# Reshaping a minibinder against a RusA family endodeoxyribonuclease

The surface this binder covers is one face of a target helix and the loop after it, where a tryptophan, an isoleucine and a few small residues lie among charged side chains. The target is a RusA family crossover junction endodeoxyribonuclease from Antarcticirhabdus aurantiaca, possibly a single domain of it.

Target sequence: MTELARYAIPFPVSVNAMYDRGRGGVRKTDRYKAWITEAGWELRIQRPRPTSGPVTVGLELTAPDDRRRDADNCAKSVMDLLVTHRVITDDACQFVRWVKPEWVKGEKPGCVIVIARAEEAS

Starting minibinder, 69 residues: QFFENEDELSREEKWEDYKELLIDIYREFSELEKKGSSDDDGNKELAEIYFKQFKKLIKRFLKQMEEEQ

Co-folded model of the target and the binder:
Amino acid sequence: MTELARYAIPFPVSVNAMYDRGRGGVRKTDRYKAWITEAGWELRIQRPRPTSGPVTVGLELTAPDDRRRDADNCAKSVMDLLVTHRVITDDACQFVRWVKPEWVKGEKPGCVIVIARAEEAS
Amino acid sequence: QFFENEDELSREEKWEDYKELLIDIYREFSELEKKGSSDDDGNKELAEIYFKQFKKLIKRFLKQMEEEQ
């Protein structure tokens, strides 16, 4: 596995907090809008490069507190962000082989995105 | 050698990148101002985020200038 890039962003918004349901249908929460803006600019300032071919995406999560959290609930907002900023072409199986969120010990709350080249099976 | 060669960008290419980012952040903040005739908490939080990101961008710009001295 060949690592291609690492990017640091703020701790992600859980899938449960991304959207509200209202009279006009589904809309992004204020919390998710704020995170999109902050994480998007953190990513852009790191001058990300688009990847080609299939990749794997690791998410190294450092929680902001000791509350119970499910790691898999933190992945969707990050993957959407990567697609929006063209760091990956698409999060479909043709482009992303797997997504692995994991809890890590870090100095500050956040998420380190690790993009690696997917190994070819044949 | 994909990401290991970021320093191979010409000086002009690095400056163009920073200019594009500065223009983009100014445009996004300007759009927030157009929408933010009301002072709700969501717009205040977004404004603080843009200010924080603008400061980070300027710090990177100044650091790049120092490295080229």

All structures and binding outcomes here are computed, and none comes from an experiment.

Binder helix 1 meets target W41, R44 and R47, while helix 2 runs from target A34 to I45. Residues belong to the binder unless marked as the target's. Each trial modifies the incumbent, the best design so far, and is judged against it.

## 1. E45P

E45P is expected to weaken binding. E45 only grazes target A34, and proline holds no lasting contact. With so little contact to lose, the likely cost is to helix 2, since proline lacks the backbone NH that helices use for hydrogen bonding.

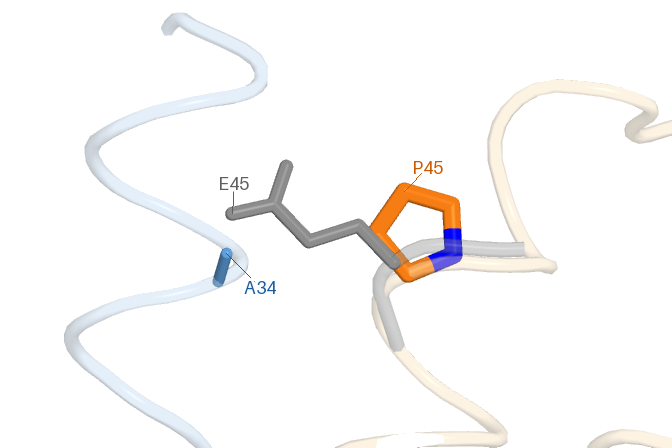
E45P near target A34, with the old side chain gray, the new one orange and the target blue. These views use one predicted model apiece and draw its polar contacts as dashes; the text follows the consensus of the predictions, so the two can differ.

## 2. E28N

The binder receives E28N, and the predicted outcome is a steep decline. E28 lies against target W41, hydrogen-bonds to it and forms a salt bridge with target R44. The variant has no reliable bound model, plausibly because a shorter, neutral asparagine cannot serve both partners.

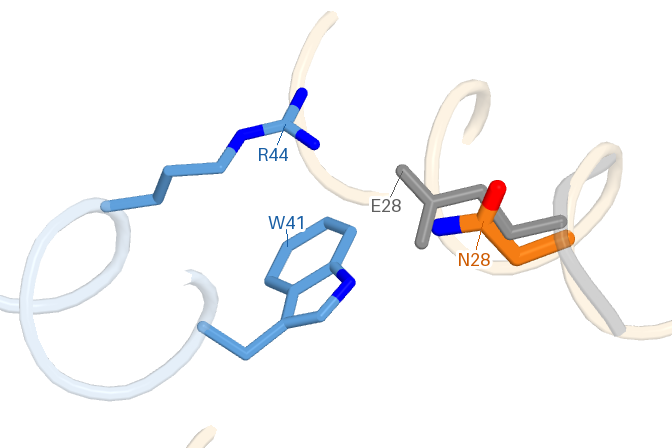
E28N overlaid on the earlier pose, with target W41 and R44.

## 3. L46K

The computed binding call for L46K is a large loss. L46 covers target A34 and T37, and with lysine the binder's placement becomes uncertain. These small residues probably suit a nonpolar neighbour better than a charged one.

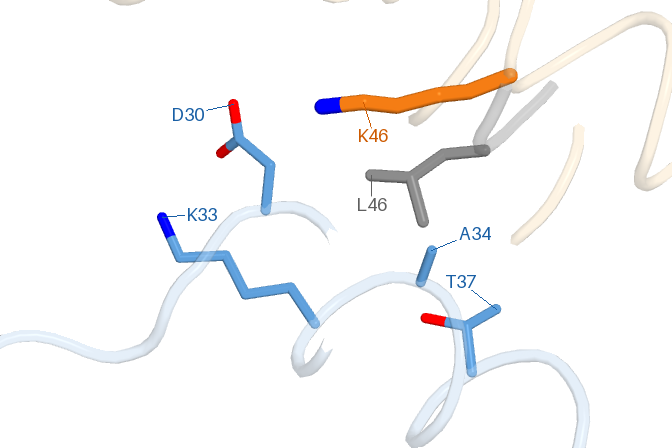
L46K with target D30, K33, A34 and T37.

## 4. L9E/E45I/L57W

The L9E/E45I/L57W variant shows greatly reduced binding in the model. Beforehand, L9 skims target R47 and R49, E45 skims target A34, and L57 rests on target I45. No dependable complex emerges, and the effects of the replacements cannot be separated here.

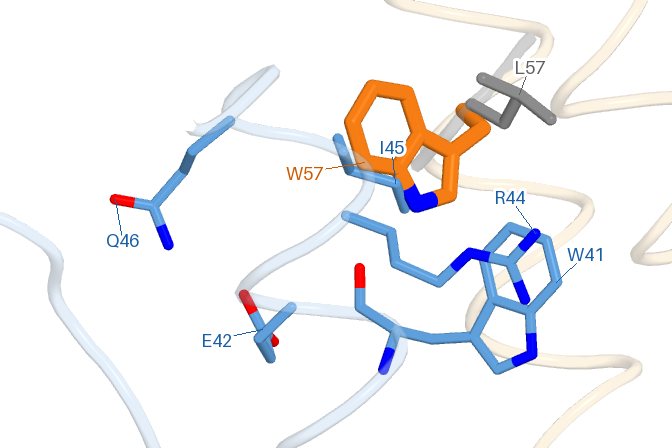
L57W overlaid on the earlier pose, near target W41 and I45.

## 5. G42L

G42L is expected to improve binding. Glycine makes no stable contact, whereas leucine reaches target D30 and extends the interface. It may also steady helix 2, as leucine favors helices far more than glycine does. The gain comes even though D39 now sits near the like charge of target D30. This variant becomes the incumbent.

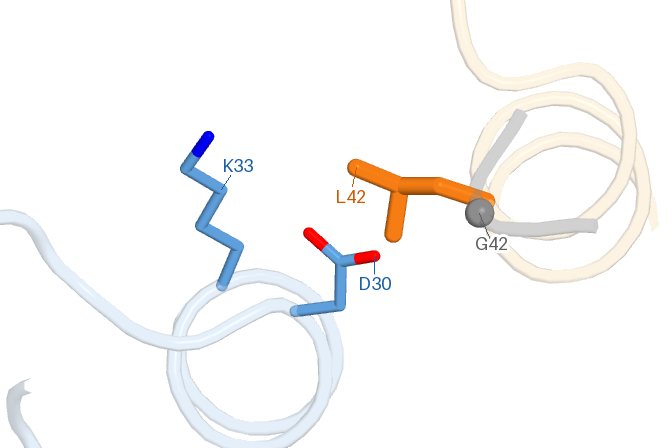
G42L with target D30 and K33.

## 6. D17E/D39T/Y50E

With D17E/D39T/Y50E, the predicted outcome is a sharp decline. In the incumbent, D17 pairs with target R47, loop residue D39 is near target D30, and Y50 leans on target T37. The variant cannot be placed with confidence. Trading an aromatic ring for a charge is a plausible cause, but it is not isolated.

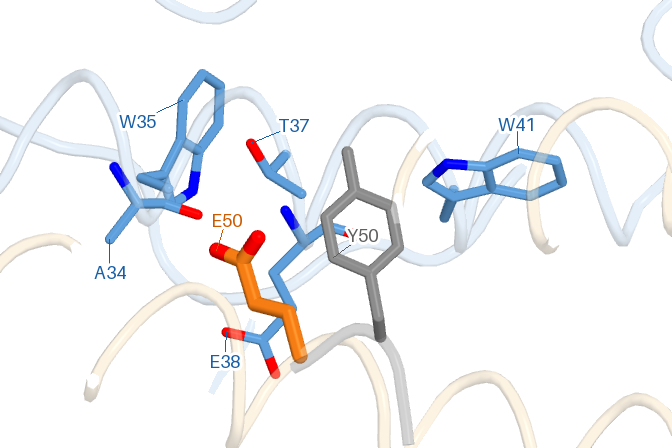
Y50E overlaid on the earlier pose, near target T37, E38 and W41.

## 7. L21Q/D24E/L57M

The computed call for L21Q/D24E/L57M is a heavy loss. L21 lies against target W41 and R44, D24 touches that tryptophan and pairs with that arginine, and L57 meets target I45. Altering all three leaves no trustworthy pose, so blame cannot be assigned.

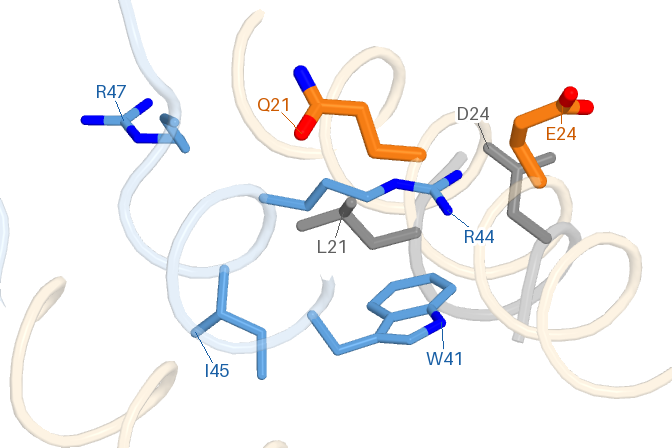
L21Q/D24E overlaid on the earlier pose, near target W41 and R44.

## 8. L57W

The L57W variant shows much weaker predicted binding. Leucine fits against target I45, while tryptophan yields no convincing complex, perhaps because its double ring is too bulky. This replacement could by itself account for trial 4.

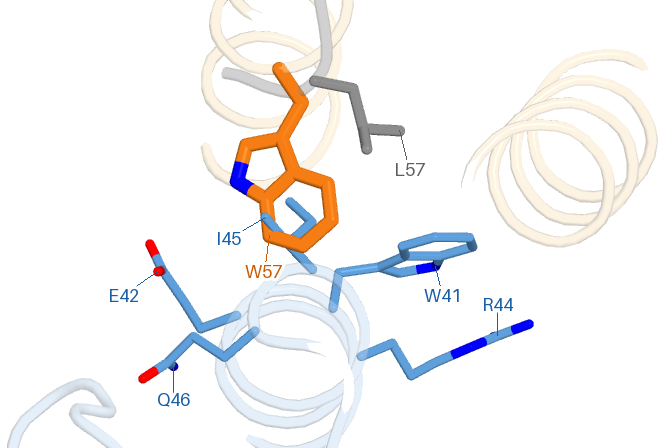
L57W overlaid on the earlier pose, near target E42, R44 and I45.

## 9. Y50H

Y50H is expected to weaken binding greatly. Tyrosine sits on target T37, whereas histidine touches target W41 and hydrogen-bonds to it. L42 picks up target K33 and D39 leaves target D30, but L57 loses target I45. The new hydrogen bond apparently does not repay the lost packing.

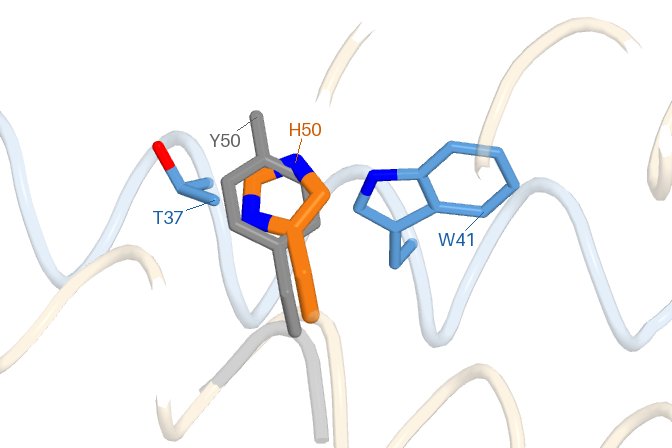
Y50H with target T37 and W41.

## 10. E13I

Helix 1 receives E13I, and the modelled outcome is a large decline. E13 only brushes target R47, isoleucine makes no lasting contact, and R60 gains a hydrogen bond to the backbone of target I45. These contacts do not explain so large a drop.

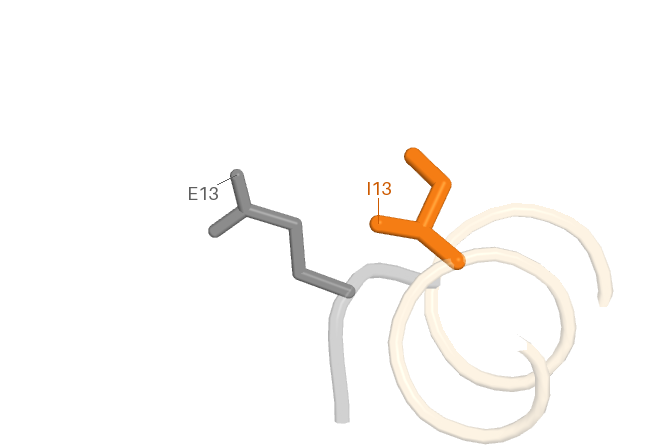
E13I, with no target residue near enough to draw.

## 11. E45L/L46I/Q53W

The predicted call for E45L/L46I/Q53W is a large loss. In the incumbent, E45 touches target A34 and L46 touches target T37. Q53 nestles among target W41, E42 and I45, hydrogen-bonding to the glutamate. The variant's pose is unresolved. Tryptophan may crowd that site, though the other replacements could contribute.

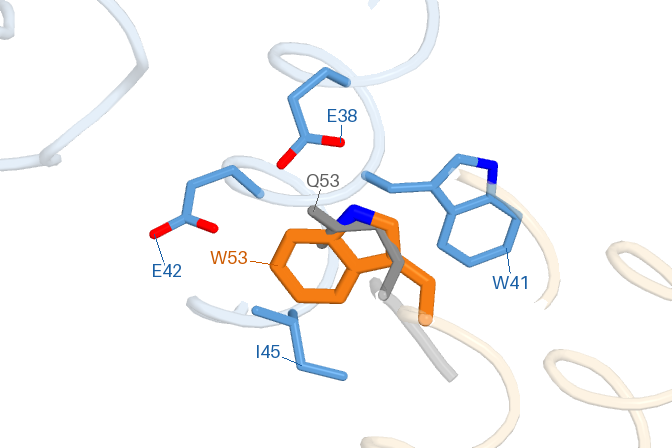
Q53W with target E38, W41, E42 and I45.

## 12. L21E

The L21E variant shows sharply reduced binding in the model. L21 presses against target W41 and R44, and glutamate gives no reliable pose. Despite the nearby arginine, this position seems to need nonpolar surface more than an opposite charge.

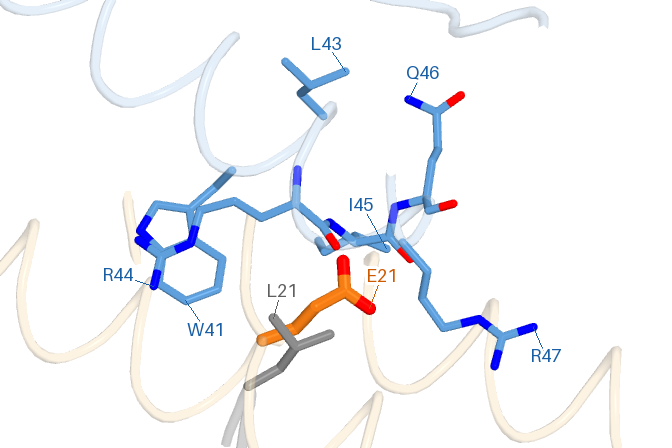
L21E overlaid on the earlier pose, near target W41, R44 and I45.

## 13. Q53L

Q53L is expected to weaken binding. Leucine still touches target W41 and E42, but loses the hydrogen bond and the contact with target I45. Although L21 and R60 gain contacts with target I45, E28 loses its salt bridge to target R44 and I49 leaves target T37. Glutamine's polar tip may help keep the interface aligned.

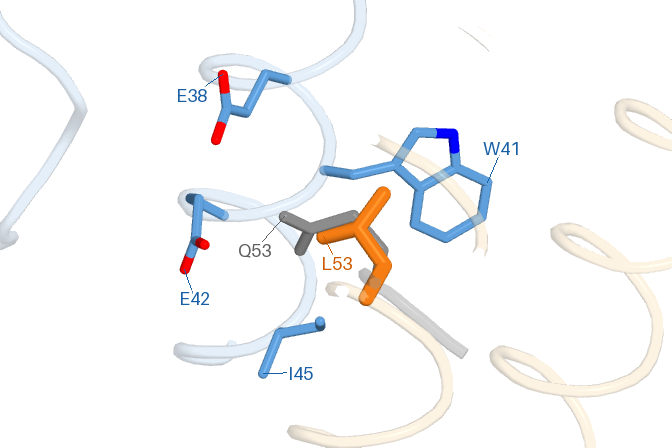
Q53L with target E38, W41, E42 and I45.

## 14. I25Y/L42R/R60V

After I25Y/L42R/R60V, the predicted outcome is a decline. The three positions keep their respective partners, target W41, D30 and I45, and R42 adds a salt bridge to target D30. N5 also reaches target A5 and R6, and D7 pairs with target R47. Meanwhile, E45 stops packing against target A34, as does Q53 against target E42. Extra salt bridges evidently do not guarantee a better prediction.

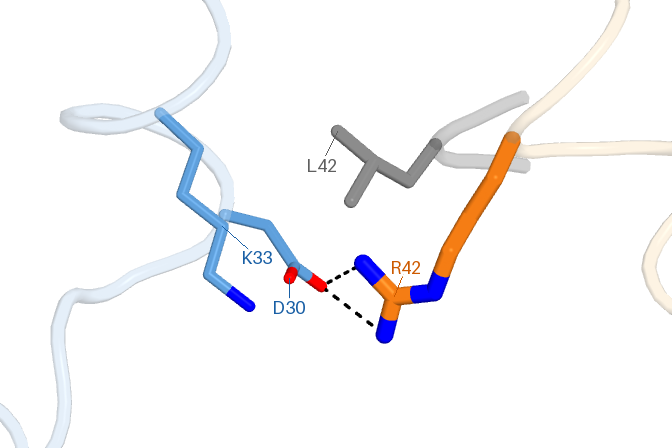
L42R with target D30 and K33.

## 15. E28V

The computed call for E28V is a severe loss. Valine can supply neither the hydrogen bond to target W41 nor the salt bridge to target R44, and no credible pose results. Together with E28N, this suggests that glutamate's combination of reach and charge matters.

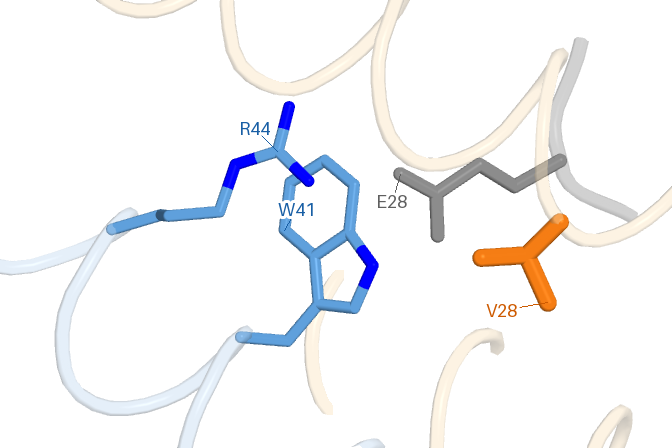
E28V overlaid on the earlier pose, with target W41 and R44.

## 16. D24E/L42A/K56F

The D24E/L42A/K56F variant shows far weaker predicted binding. It lengthens the acid paired with target R44, trims the leucine on target D30 and removes the lysine paired with target E42. The bound arrangement is uncertain, and any of these could be responsible.

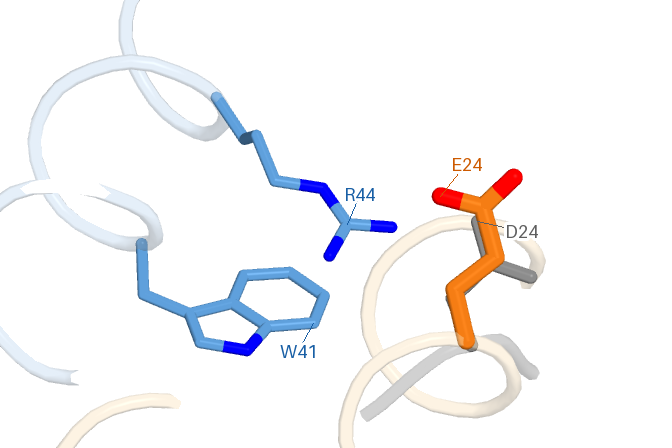
D24E overlaid on the earlier pose, with target W41 and R44.

## 17. D17Y/D39L/L42H

D17Y/D39L/L42H is expected to weaken binding greatly. It removes the charge that pairs with target R47 and replaces both the aspartate and the leucine beside target D30. No dependable pose remains, so any relief of repulsion at D39 appears to be outweighed.

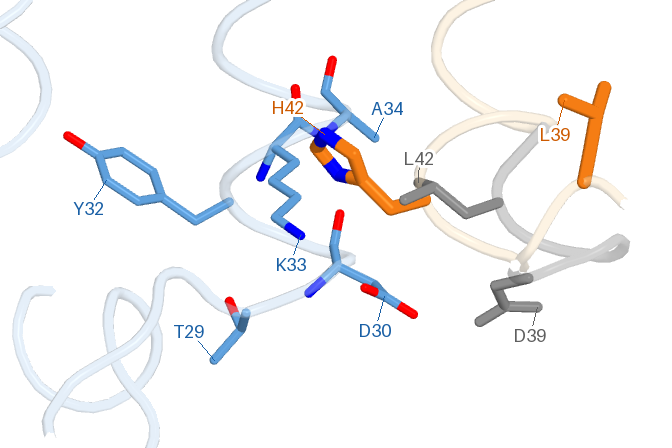
D39L/L42H overlaid on the earlier pose, near target D30 and K33.

## 18. Q1S/F2N/D17E

The binder receives Q1S/F2N/D17E, and the predicted outcome is an improvement. D17 touches and pairs with target R47, while the longer E17 forms salt bridges with both target R47 and R49. Y18 now rests against target R47 too. Positions 1 and 2 hold no lasting contact before or after, which makes D17E the likeliest contributor, although it is not tested alone. All three replacements enter the incumbent.

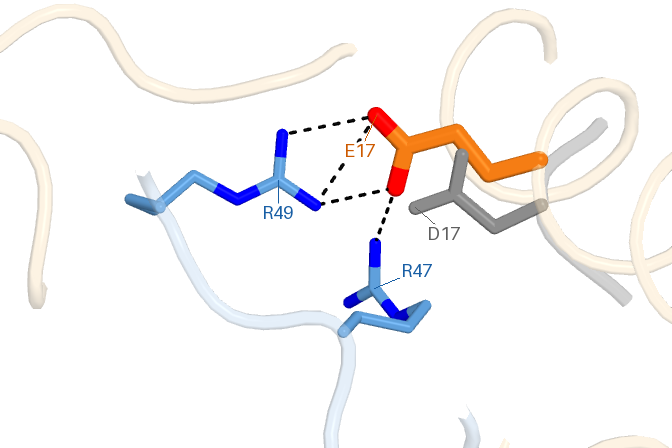
D17E with target R47 and R49.

## 19. I49L/Y50F/L57F

The computed call for I49L/Y50F/L57F is a large loss. I49 covers target A34, T37 and E38, Y50 meets target T37, and L57 meets target I45. Each replacement looks conservative, yet together they leave no reliable pose, suggesting that hydrophobicity alone is not enough on helix 2.

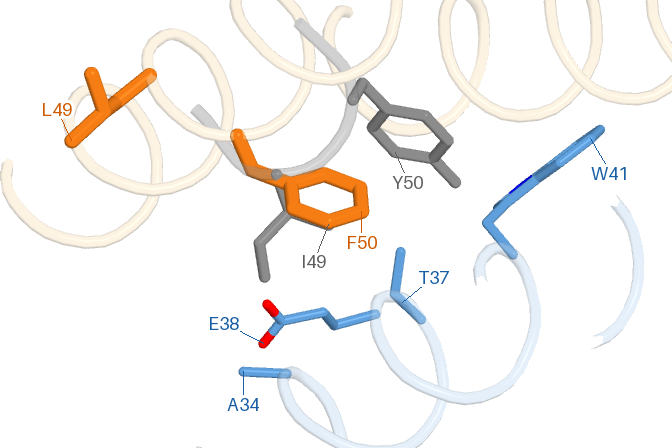
I49L/Y50F overlaid on the earlier pose, with target A34, T37, E38 and W41.

## What this target wants from a binder

The best design is that of trial 18, carrying Q1S/F2N/D17E/G42L. It is predicted to bind far better than the start, and its interface is modelled with confidence.

Final sequence: SNFENEDELSREEKWEEYKELLIDIYREFSELEKKGSSDDDLNKELAEIYFKQFKKLIKRFLKQMEEEQ

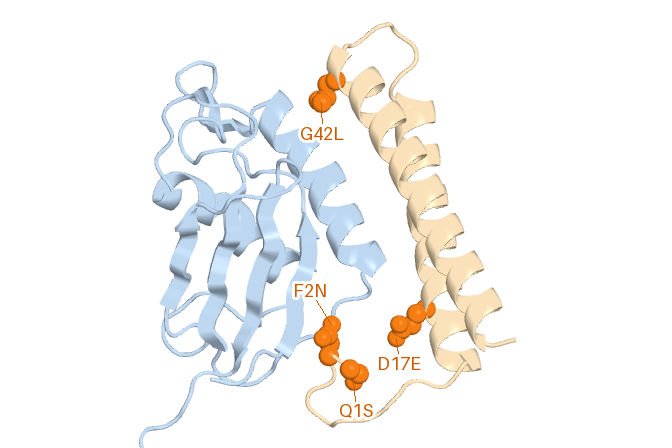
The final complex, with the target pale blue, the binder pale orange and side chains that differ from the start as orange spheres.

On helix 1, the predictions favor nonpolar L21 and I25 against target W41, with acidic D24 and E28 paired to target R44. Single replacements support L21 and E28 most directly. At position 17, glutamate appears useful because it reaches both target R47 and R49.

On helix 2, they favor leucine over glycine at 42, leucine at 46 and tyrosine at 50 by target T37, a hydrogen-bonding glutamine at 53, and leucine at 57 against target I45. The best design also keeps I49 and the salt bridges from K52 and K56 to target E38 and E42, though none is tested alone.

The predictions argue against a charge at 21 or 46, a short neutral residue at 28, proline at 45, histidine at 50, leucine at 53 and tryptophan at 57. They also disfavor isoleucine at 13, for reasons the contacts leave unclear.